Biochemist: A lysine projects from a short helix on our target, a LexA family transcriptional regulator from Chitinophagaceae, toward an antibody Fv.

Target: MDARDYFSPAGNEDRALPASLEAVDESTMGIDLNEQLIRNKAATFFMRVNSDAMSGAGIQEGDVVIVDRSLPPSSGKVVIASVNGELLIRRLEKQGTHGARLVPASKLAPIALDHFSEKMIWGVVTYVIHHV

Starting Fv: VH: DVQLQESGPSLVKPSQTLSLTCSVTGDSRLYVIRSWIRKFPGNRLEYMGYVLGKGLPFYNPSLKSRISITRDTSKNQYYLDLNSVTTEDTATYYCANDDDLYWGQGTLVTVSA VL: DIVLTQSPATLSVTPGNSVSLSCRASQSVDDLLHWYQQKSHESPRLLIKFADELDSGIPSRFSGSGSGTDFTLSINSVETEDFGMYFCQQSLRTIDTFGGGTKLEIK

In silico complex, binder last:
Amino acid sequence: MDARDYFSPAGNEDRALPASLEAVDESTMGIDLNEQLIRNKAATFFMRVNSDAMSGAGIQEGDVVIVDRSLPPSSGKVVIASVNGELLIRRLEKQGTHGARLVPASKLAPIALDHFSEKMIWGVVTYVIHHV
Amino acid sequence: DVQLQESGPSLVKPSQTLSLTCSVTGDSRLYVIRSWIRKFPGNRLEYMGYVLGKGLPFYNPSLKSRISITRDTSKNQYYLDLNSVTTEDTATYYCANDDDLYWGQGTLVTVSA
Amino acid sequence: DIVLTQSPATLSVTPGNSVSLSCRASQSVDDLLHWYQQKSHESPRLLIKFADELDSGIPSRFSGSGSGTDFTLSINSVETEDFGMYFCQQSLRTIDTFGGGTKLEIK
Repeated sequence: MDARDYFSPAGNEDRALPASLEAVDESTMGIDLNEQLIRNKAATFFMRVNSDAMSGAGIQEGDVVIVDRSLPPSSGKVVIASVNGELLIRRLEKQGTHGARLVPASKLAPIALDHFSEKMIWGVVTYVIHHV
Repeated sequence: DVQLQESGPSLVKPSQTLSLTCSVTGDSRLYVIRSWIRKFPGNRLEYMGYVLGKGLPFYNPSLKSRISITRDTSKNQYYLDLNSVTTEDTATYYCANDDDLYWGQGTLVTVSA
Repeated sequence: DIVLTQSPATLSVTPGNSVSLSCRASQSVDDLLHWYQQKSHESPRLLIKFADELDSGIPSRFSGSGSGTDFTLSINSVETEDFGMYFCQQSLRTIDTFGGGTKLEIK
């Protein structure tokens, strides 16, 4: 018995579940999270979040994030950055030709990066795994 | 003051593994980018890769199948292993700190039968 | 890879004269371009960081300029201790690349 049957779109037609939910319909073998979430296994890492800096973006202390080191660090991405000997989780915001900021989703102040380098960005966060 | 000191053999035979140690004094920061750079005869420089934190490496793709960079935080040392060397790997090897743009003294490694 | 091309390969100069050394990048490196001096039997010595910032303890006769793809190291009134190799380094990408160097020698 596959648990996905409880979330079938047909259940919404029959009023078996609240209208606020619908089943995720996936391929013939069901959902394989490695296949769905991991694009490049050799470049993918799992990291525990030890900060509430991104809580406003739904990334809580104790969460596990999936980090892909093969992705280019573009503006607007949530990244793992190395600053002053520490790893931080922030949103990258590029500014002009050589400026960038690491922007929290909290009341913390942004961190200005005067000489932005890709080396500062260890990887791009693609998913959050949150235990409820 | 910060010091970076390379150590290891000065002569390695073809097909063997070249192994070097960088000893760091005066800097115990965990998330400083700690790199290896080599200078070939004829003054060409190549950035080999780095390690961050407790051993999160990134390698130059040109060396990816042969290179390993690791770290021992308790000894404040990091290491270069280069497998299957040839005479083309003869170079002066430097460890470096990318955050401060600081280089060690360098150690010449000759690969010869 | 970002290729850094230095010119000239060798520069002969009489002490007291001024020189400029060129480093050209195959694509923009913003201001993440650094200049080093290396004398025989010594480690590289950082001169200029981030295109135009003089490193601590470096004489003011050294200066850097440029951004993007075209960079210049200038030495006003070359002194005898200035002879040696000069190379540029980009640190924008995860893997650094280096120029082939310019040898500064006495004329």

Structural biologist: That is K119. Target residues go unprefixed, H: and L: mark the heavy and light chains, and numbering runs sequentially along each. Every structure, and every gain, loss or tie, is a computed estimate rather than a measurement.

Biochemist: What about H:Y31->R + L:D96->Q? The CDR-H1 tyrosine lies against G85, E86 and L87, its backbone hydrogen-bonding to S82. The CDR-L3 aspartate salt-bridges K119.

Structural biologist: The pair is predicted to destabilize the complex severely, leaving no reliable binding mode. Losing both a ring and a charge pair may be responsible.

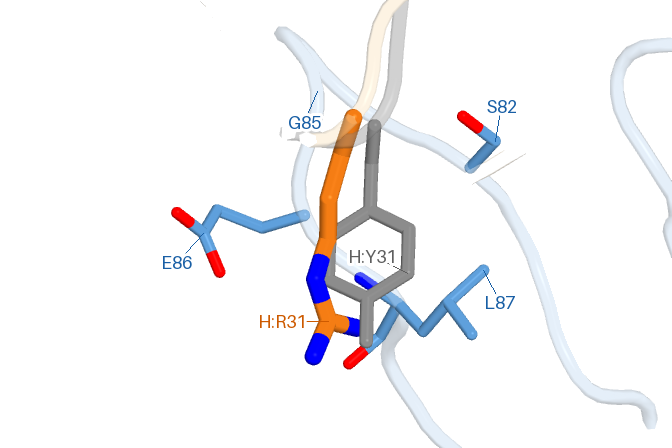
H:Y31->R beside S82, G85, E86 and L87, with the old side chain gray, the new one orange and target residues blue. The close-ups each come from a single predicted structure, whose polar contacts are dashed; the description keeps to bonds found in a majority of the models.

Biochemist: And H:L56->I + L:D30->S + L:L32->Q + L:D96->Q? These touch W122, H98, H115 through S117, and K119, respectively.

Structural biologist: Again, heavy destabilization is predicted, with no dependable placement. Both designs remove an acid from K119, which is suggestive but not isolated.

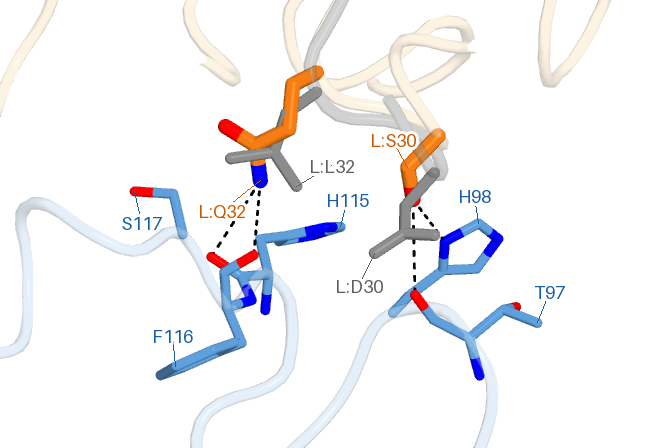
L:L32->Q and L:D30->S near T97, H98, H115, F116 and S117.

Biochemist: Take H:I33->F + L:D30->T. The isoleucine rests on K119, the aspartate on H98.

Structural biologist: This is predicted to stabilize the complex and becomes the baseline. Phenylalanine reaches S82 as well as K119, threonine keeps H98, and H:Y50 gains a hydrogen bond to R69. The ring plausibly covers the lysine's hydrocarbon stem better, though either edit could contribute.

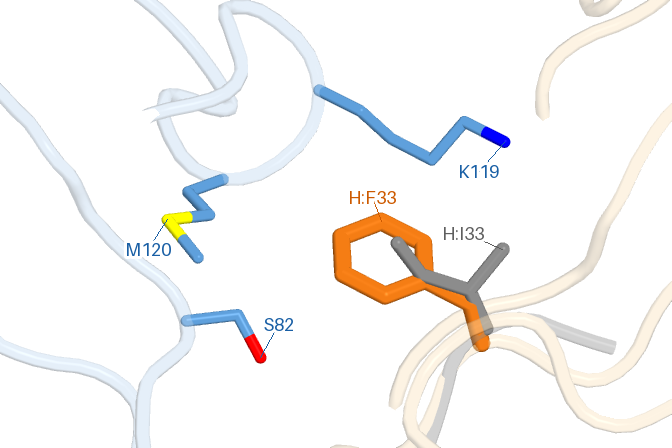
H:I33->F with S82, K119 and M120.

Biochemist: H:Y31->A + L:L92->I? The tyrosine covers G85 through L87; the leucine's backbone bonds to S117 and E118.

Structural biologist: They are predicted to destabilize it. The backbone bonds survive, but alanine loses E86 and L87, so the missing ring may matter.

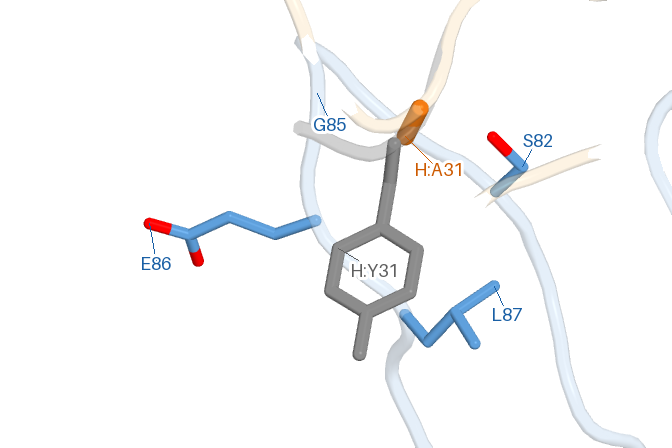
H:Y31->A beside S82, G85, E86 and L87.

Biochemist: Consider H:F33->I + H:L52->I + L:D31->Y + L:S91->T. H:F33 touches S82 and K119, H:L52 touches S82 and W122, L:D31 meets H98 and hydrogen-bonds to H115, and L:S91's backbone bonds to S117.

Structural biologist: A large destabilization is predicted. No trustworthy arrangement emerges, so contacts cannot identify the cause.

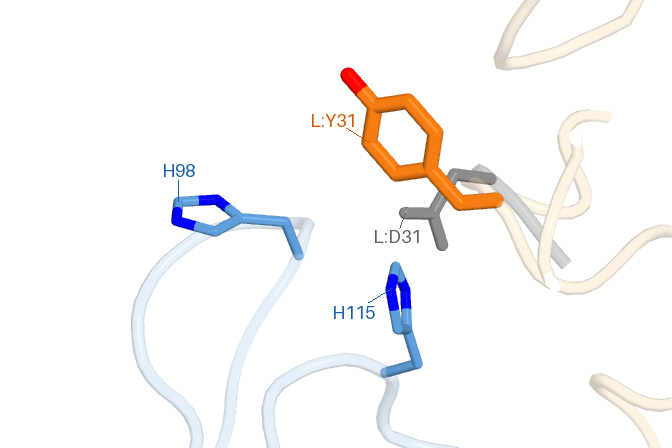
L:D31->Y near H98 and H115.

Biochemist: What of H:Y31->L + L:L92->I, replacing the same ring and backbone-bonded leucine?

Structural biologist: The complex is predicted to be less stable. The new leucine covers G85 through L87 but loses the S82 bond, and H:L52 leaves S82 and W122. Tyrosine may seat this region better, but the shared L:L92->I could also be costly.

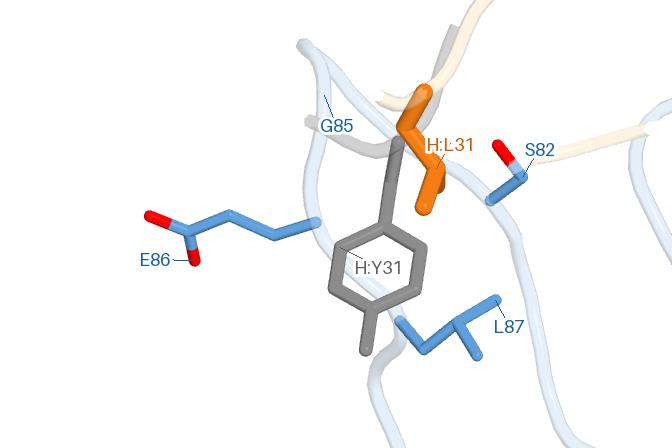
H:Y31->L beside S82, G85, E86 and L87.

Biochemist: H:P57->R + L:D31->Q? The proline's backbone bonds to R69; the aspartate meets both histidines.

Structural biologist: Predicted stability is essentially unchanged, so the baseline stays. Arginine keeps the backbone bond, glutamine only grazes H115, and H:L56 gains L87, perhaps compensating.

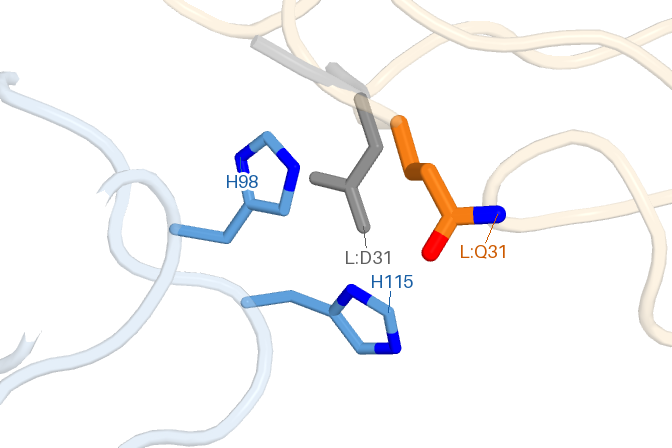
L:D31->Q near H98 and H115.

Biochemist: And H:F33->W + L:D31->L, at the ring on S82 and K119 and the acid by the histidines?

Structural biologist: They are predicted to destabilize the complex sharply. Tryptophan adds M120 and W122, while leucine keeps only H98. Extra contacts need not mean better fit: crowding, or a nonpolar group beside H115, could outweigh them.

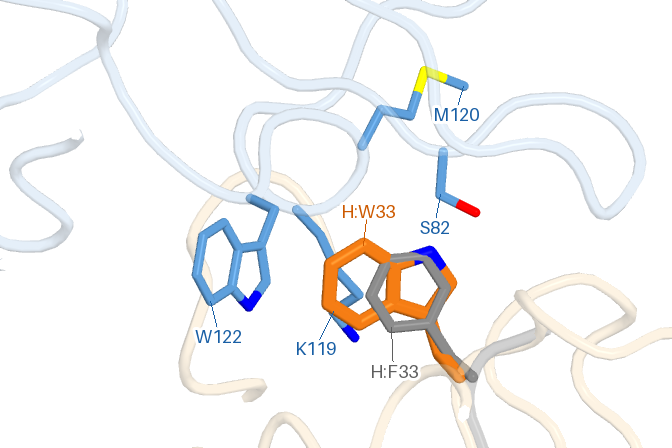
H:F33->W with S82, K119, M120 and W122.

Biochemist: L:D31->E + L:T94->S? That aspartate bonds to H115, and the threonine brushes K119.

Structural biologist: The prediction is destabilization. Glutamate retains the H115 bond and serine still brushes K119, but L:E31 and L:T30 lose H98, and L:R93 packs less against E118. The longer acid may displace its loop.

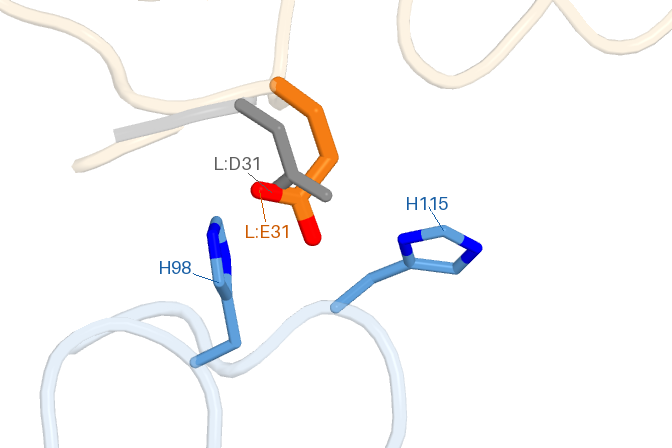
L:D31->E near H98 and H115.

Biochemist: How about H:L56->M + L:S91->D? The CDR-H2 leucine lies on W122, and the serine's backbone bonds to S117.

Structural biologist: Together they are predicted to stabilize the complex, giving a new baseline. Flexible methionine spans L87 and W122, which should suit that nonpolar patch. Aspartate keeps the backbone bond and may complement nearby K119.

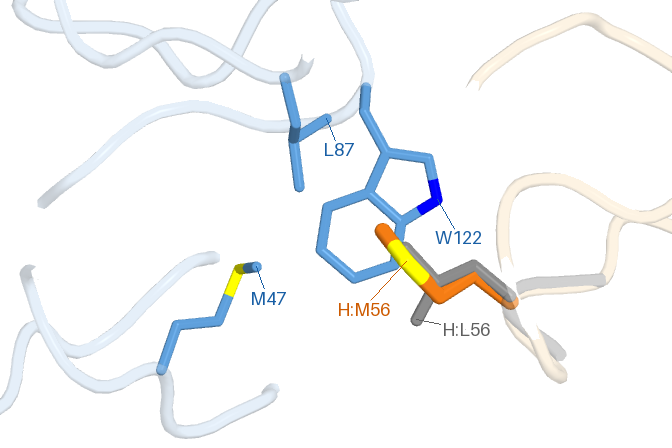
H:L56->M with M47, L87 and W122.

Biochemist: Then L:F50->L + L:D91->E? The CDR-L2 ring sits against H115; the aspartate holds S117 through its backbone.

Structural biologist: These are predicted to destabilize it. Glutamate adds a salt bridge to K119 and leucine still touches H115, yet L:L32 and L:E53 lose that histidine, and H:R29 leaves G85. Loosening around H115 probably outweighs the new bridge.

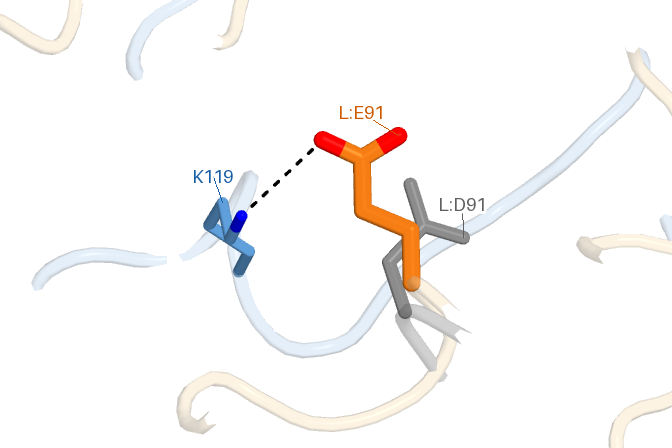
L:D91->E with K119.

Biochemist: H:D98->M + L:L92->D? The CDR-H3 acid salt-bridges K119; the leucine makes backbone bonds to S117 and E118.

Structural biologist: Predicted stability falls steeply. The bridge and both bonds disappear, though H:M56 gains M47. Methionine cannot balance the lysine's charge, and E118 may repel the new aspartate.

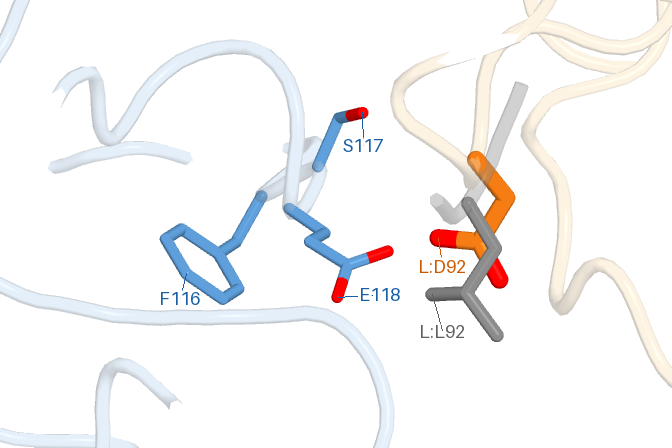
L:L92->D beside F116, S117 and E118.

Biochemist: Take H:Y50->D + L:D31->T + L:F50->L + L:D91->A. The tyrosine hydrogen-bonds to R69, L:D31 and L:F50 contact H115, and L:D91 bonds to S117.

Structural biologist: This is predicted to destabilize the complex greatly, with no credible docking. Disturbing several anchors at once is a possible cause.

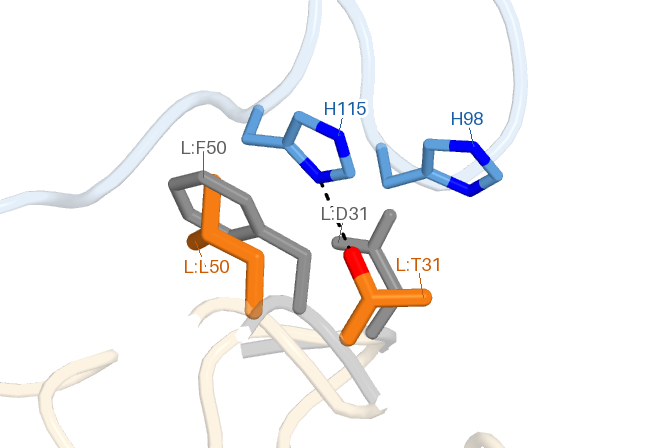
L:D31->T and L:F50->L near H98 and H115.

Biochemist: H:L52->I + H:D98->V? The leucine contacts S82 and W122, and the acid pairs with K119.

Structural biologist: Strong destabilization is predicted. Both replacements barely reach the target, and H:M56 loses L87. As with methionine at H:98, the lost salt bridge is a likely contributor.

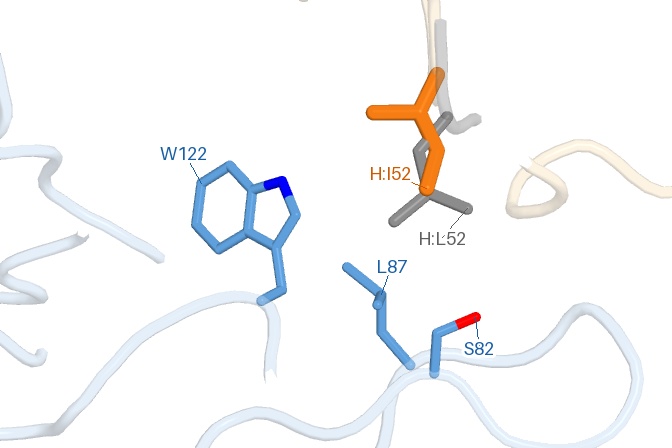
H:L52->I with S82, L87 and W122.

Biochemist: And H:Y50->D + L:L92->W, replacing R69's partner and the leucine bonded to S117 and E118?

Structural biologist: The complex is predicted to be far less stable. Tryptophan keeps both backbone bonds and covers F116 through E118, but aspartate loses R69 and H:M56 leaves L87. Removing the H:50 ring could leave a gap, or tryptophan could be too bulky.

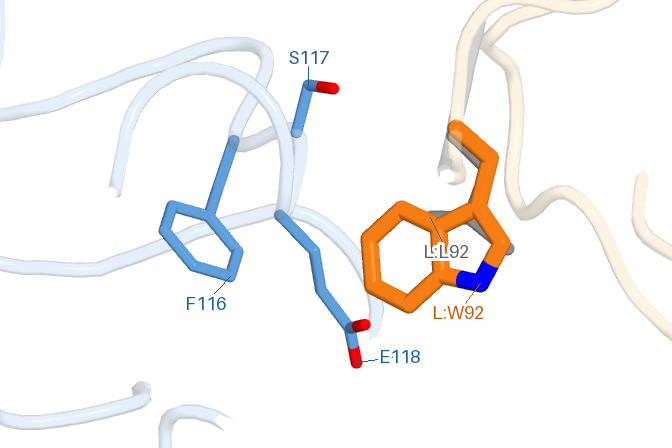
L:L92->W beside F116, S117 and E118.

Biochemist: What about H:V32->S + H:Y50->F + H:K54->E + H:F58->D? The valine grazes G85, the tyrosine bonds to R69, the lysine has no stable contact, and the phenylalanine now only skims R69.

Structural biologist: The set is predicted to stabilize the complex and becomes the baseline. H:D58 salt-bridges R69, whose bonds to H:50 and H:P57 disappear. Framework H:Y47 hydrogen-bonds to K119, H:D98 packs against it, and H:M56 reaches M47. A charged partner may suit R69 better, although no edit is isolated.

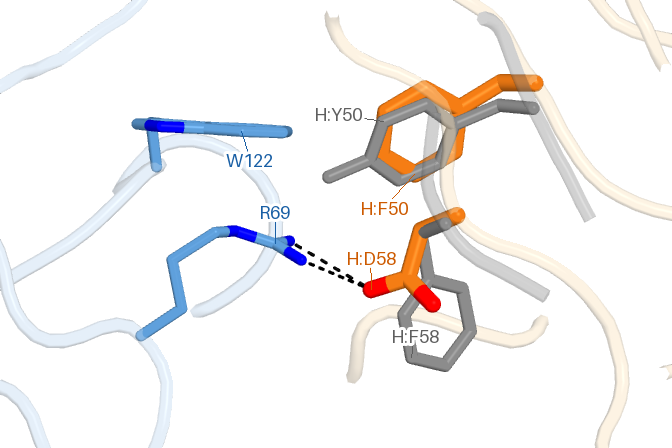
H:Y50->F and H:F58->D with R69 and W122.

Biochemist: H:S28->T + H:S32->D + H:L52->I + L:T94->I? H:S28 has no lasting contact, H:S32 grazes G85, H:L52 rests on S82, and L:T94 brushes K119.

Structural biologist: They are predicted neither to stabilize nor to destabilize it appreciably. The new residues touch the target lightly at most, and the H:Y47 bond and H:D98 packing at K119 fade. These positions appear tolerant here, so H:L52->I need not explain the earlier losses.

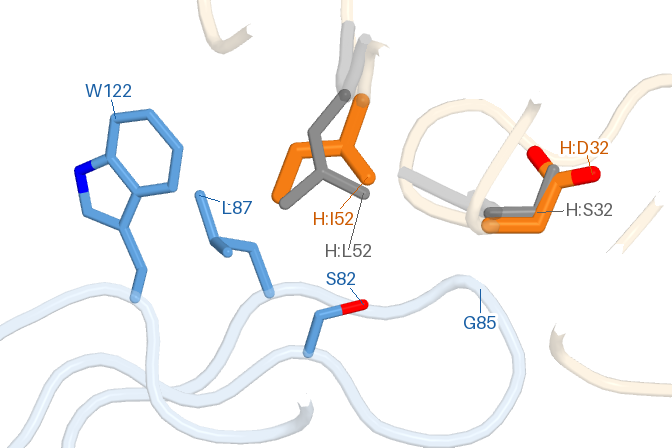
H:L52->I and H:S32->D near S82, G85, L87 and W122.

Biochemist: Which design is best overall?

Structural biologist: The one carrying H:V32->S + H:I33->F + H:Y50->F + H:K54->E + H:L56->M + H:F58->D + L:D30->T + L:S91->D. Its complex is predicted to be far more stable than the starting one, with a confidently modelled interface.

Its sequence: VH: DVQLQESGPSLVKPSQTLSLTCSVTGDSRLYSFRSWIRKFPGNRLEYMGFVLGEGMPDYNPSLKSRISITRDTSKNQYYLDLNSVTTEDTATYYCANDDDLYWGQGTLVTVSA VL: DIVLTQSPATLSVTPGNSVSLSCRASQSVTDLLHWYQQKSHESPRLLIKFADELDSGIPSRFSGSGSGTDFTLSINSVETEDFGMYFCQQDLRTIDTFGGGTKLEIK

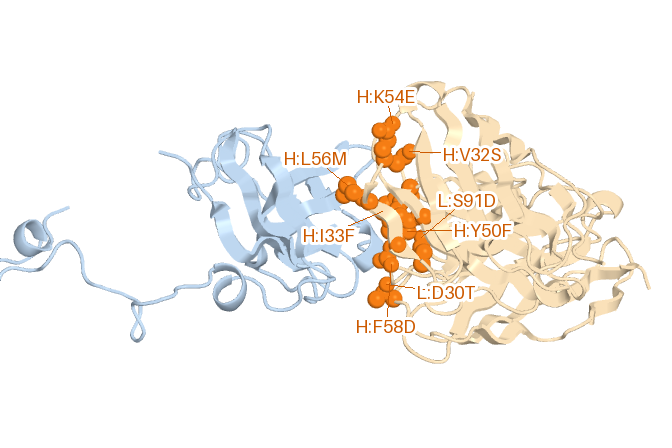
The whole final complex, target pale blue and binder pale orange, with side chains that differ from the start as orange spheres.

Biochemist: So what does this target want?

Structural biologist: The predictions favor acids at H:98 and L:96 around K119, with phenylalanine at H:33 alongside. They favor aspartate at H:58 for R69, tyrosine at H:31 over G85 through L87, and methionine at H:56 across M47, L87 and W122. H115 is held by L:D31, L:L32, L:F50 and L:E53, while S117 and E118 take backbone bonds from L:D91 and L:L92 and, for E118, a salt bridge from L:R93.

Since edits always come in groups, the cautions are inferences: avoid neutralizing the acids at K119, replacing H:Y31 or L:L92, putting aspartate at H:50, loosening the H115 cluster, or adding tryptophan merely to gain contacts.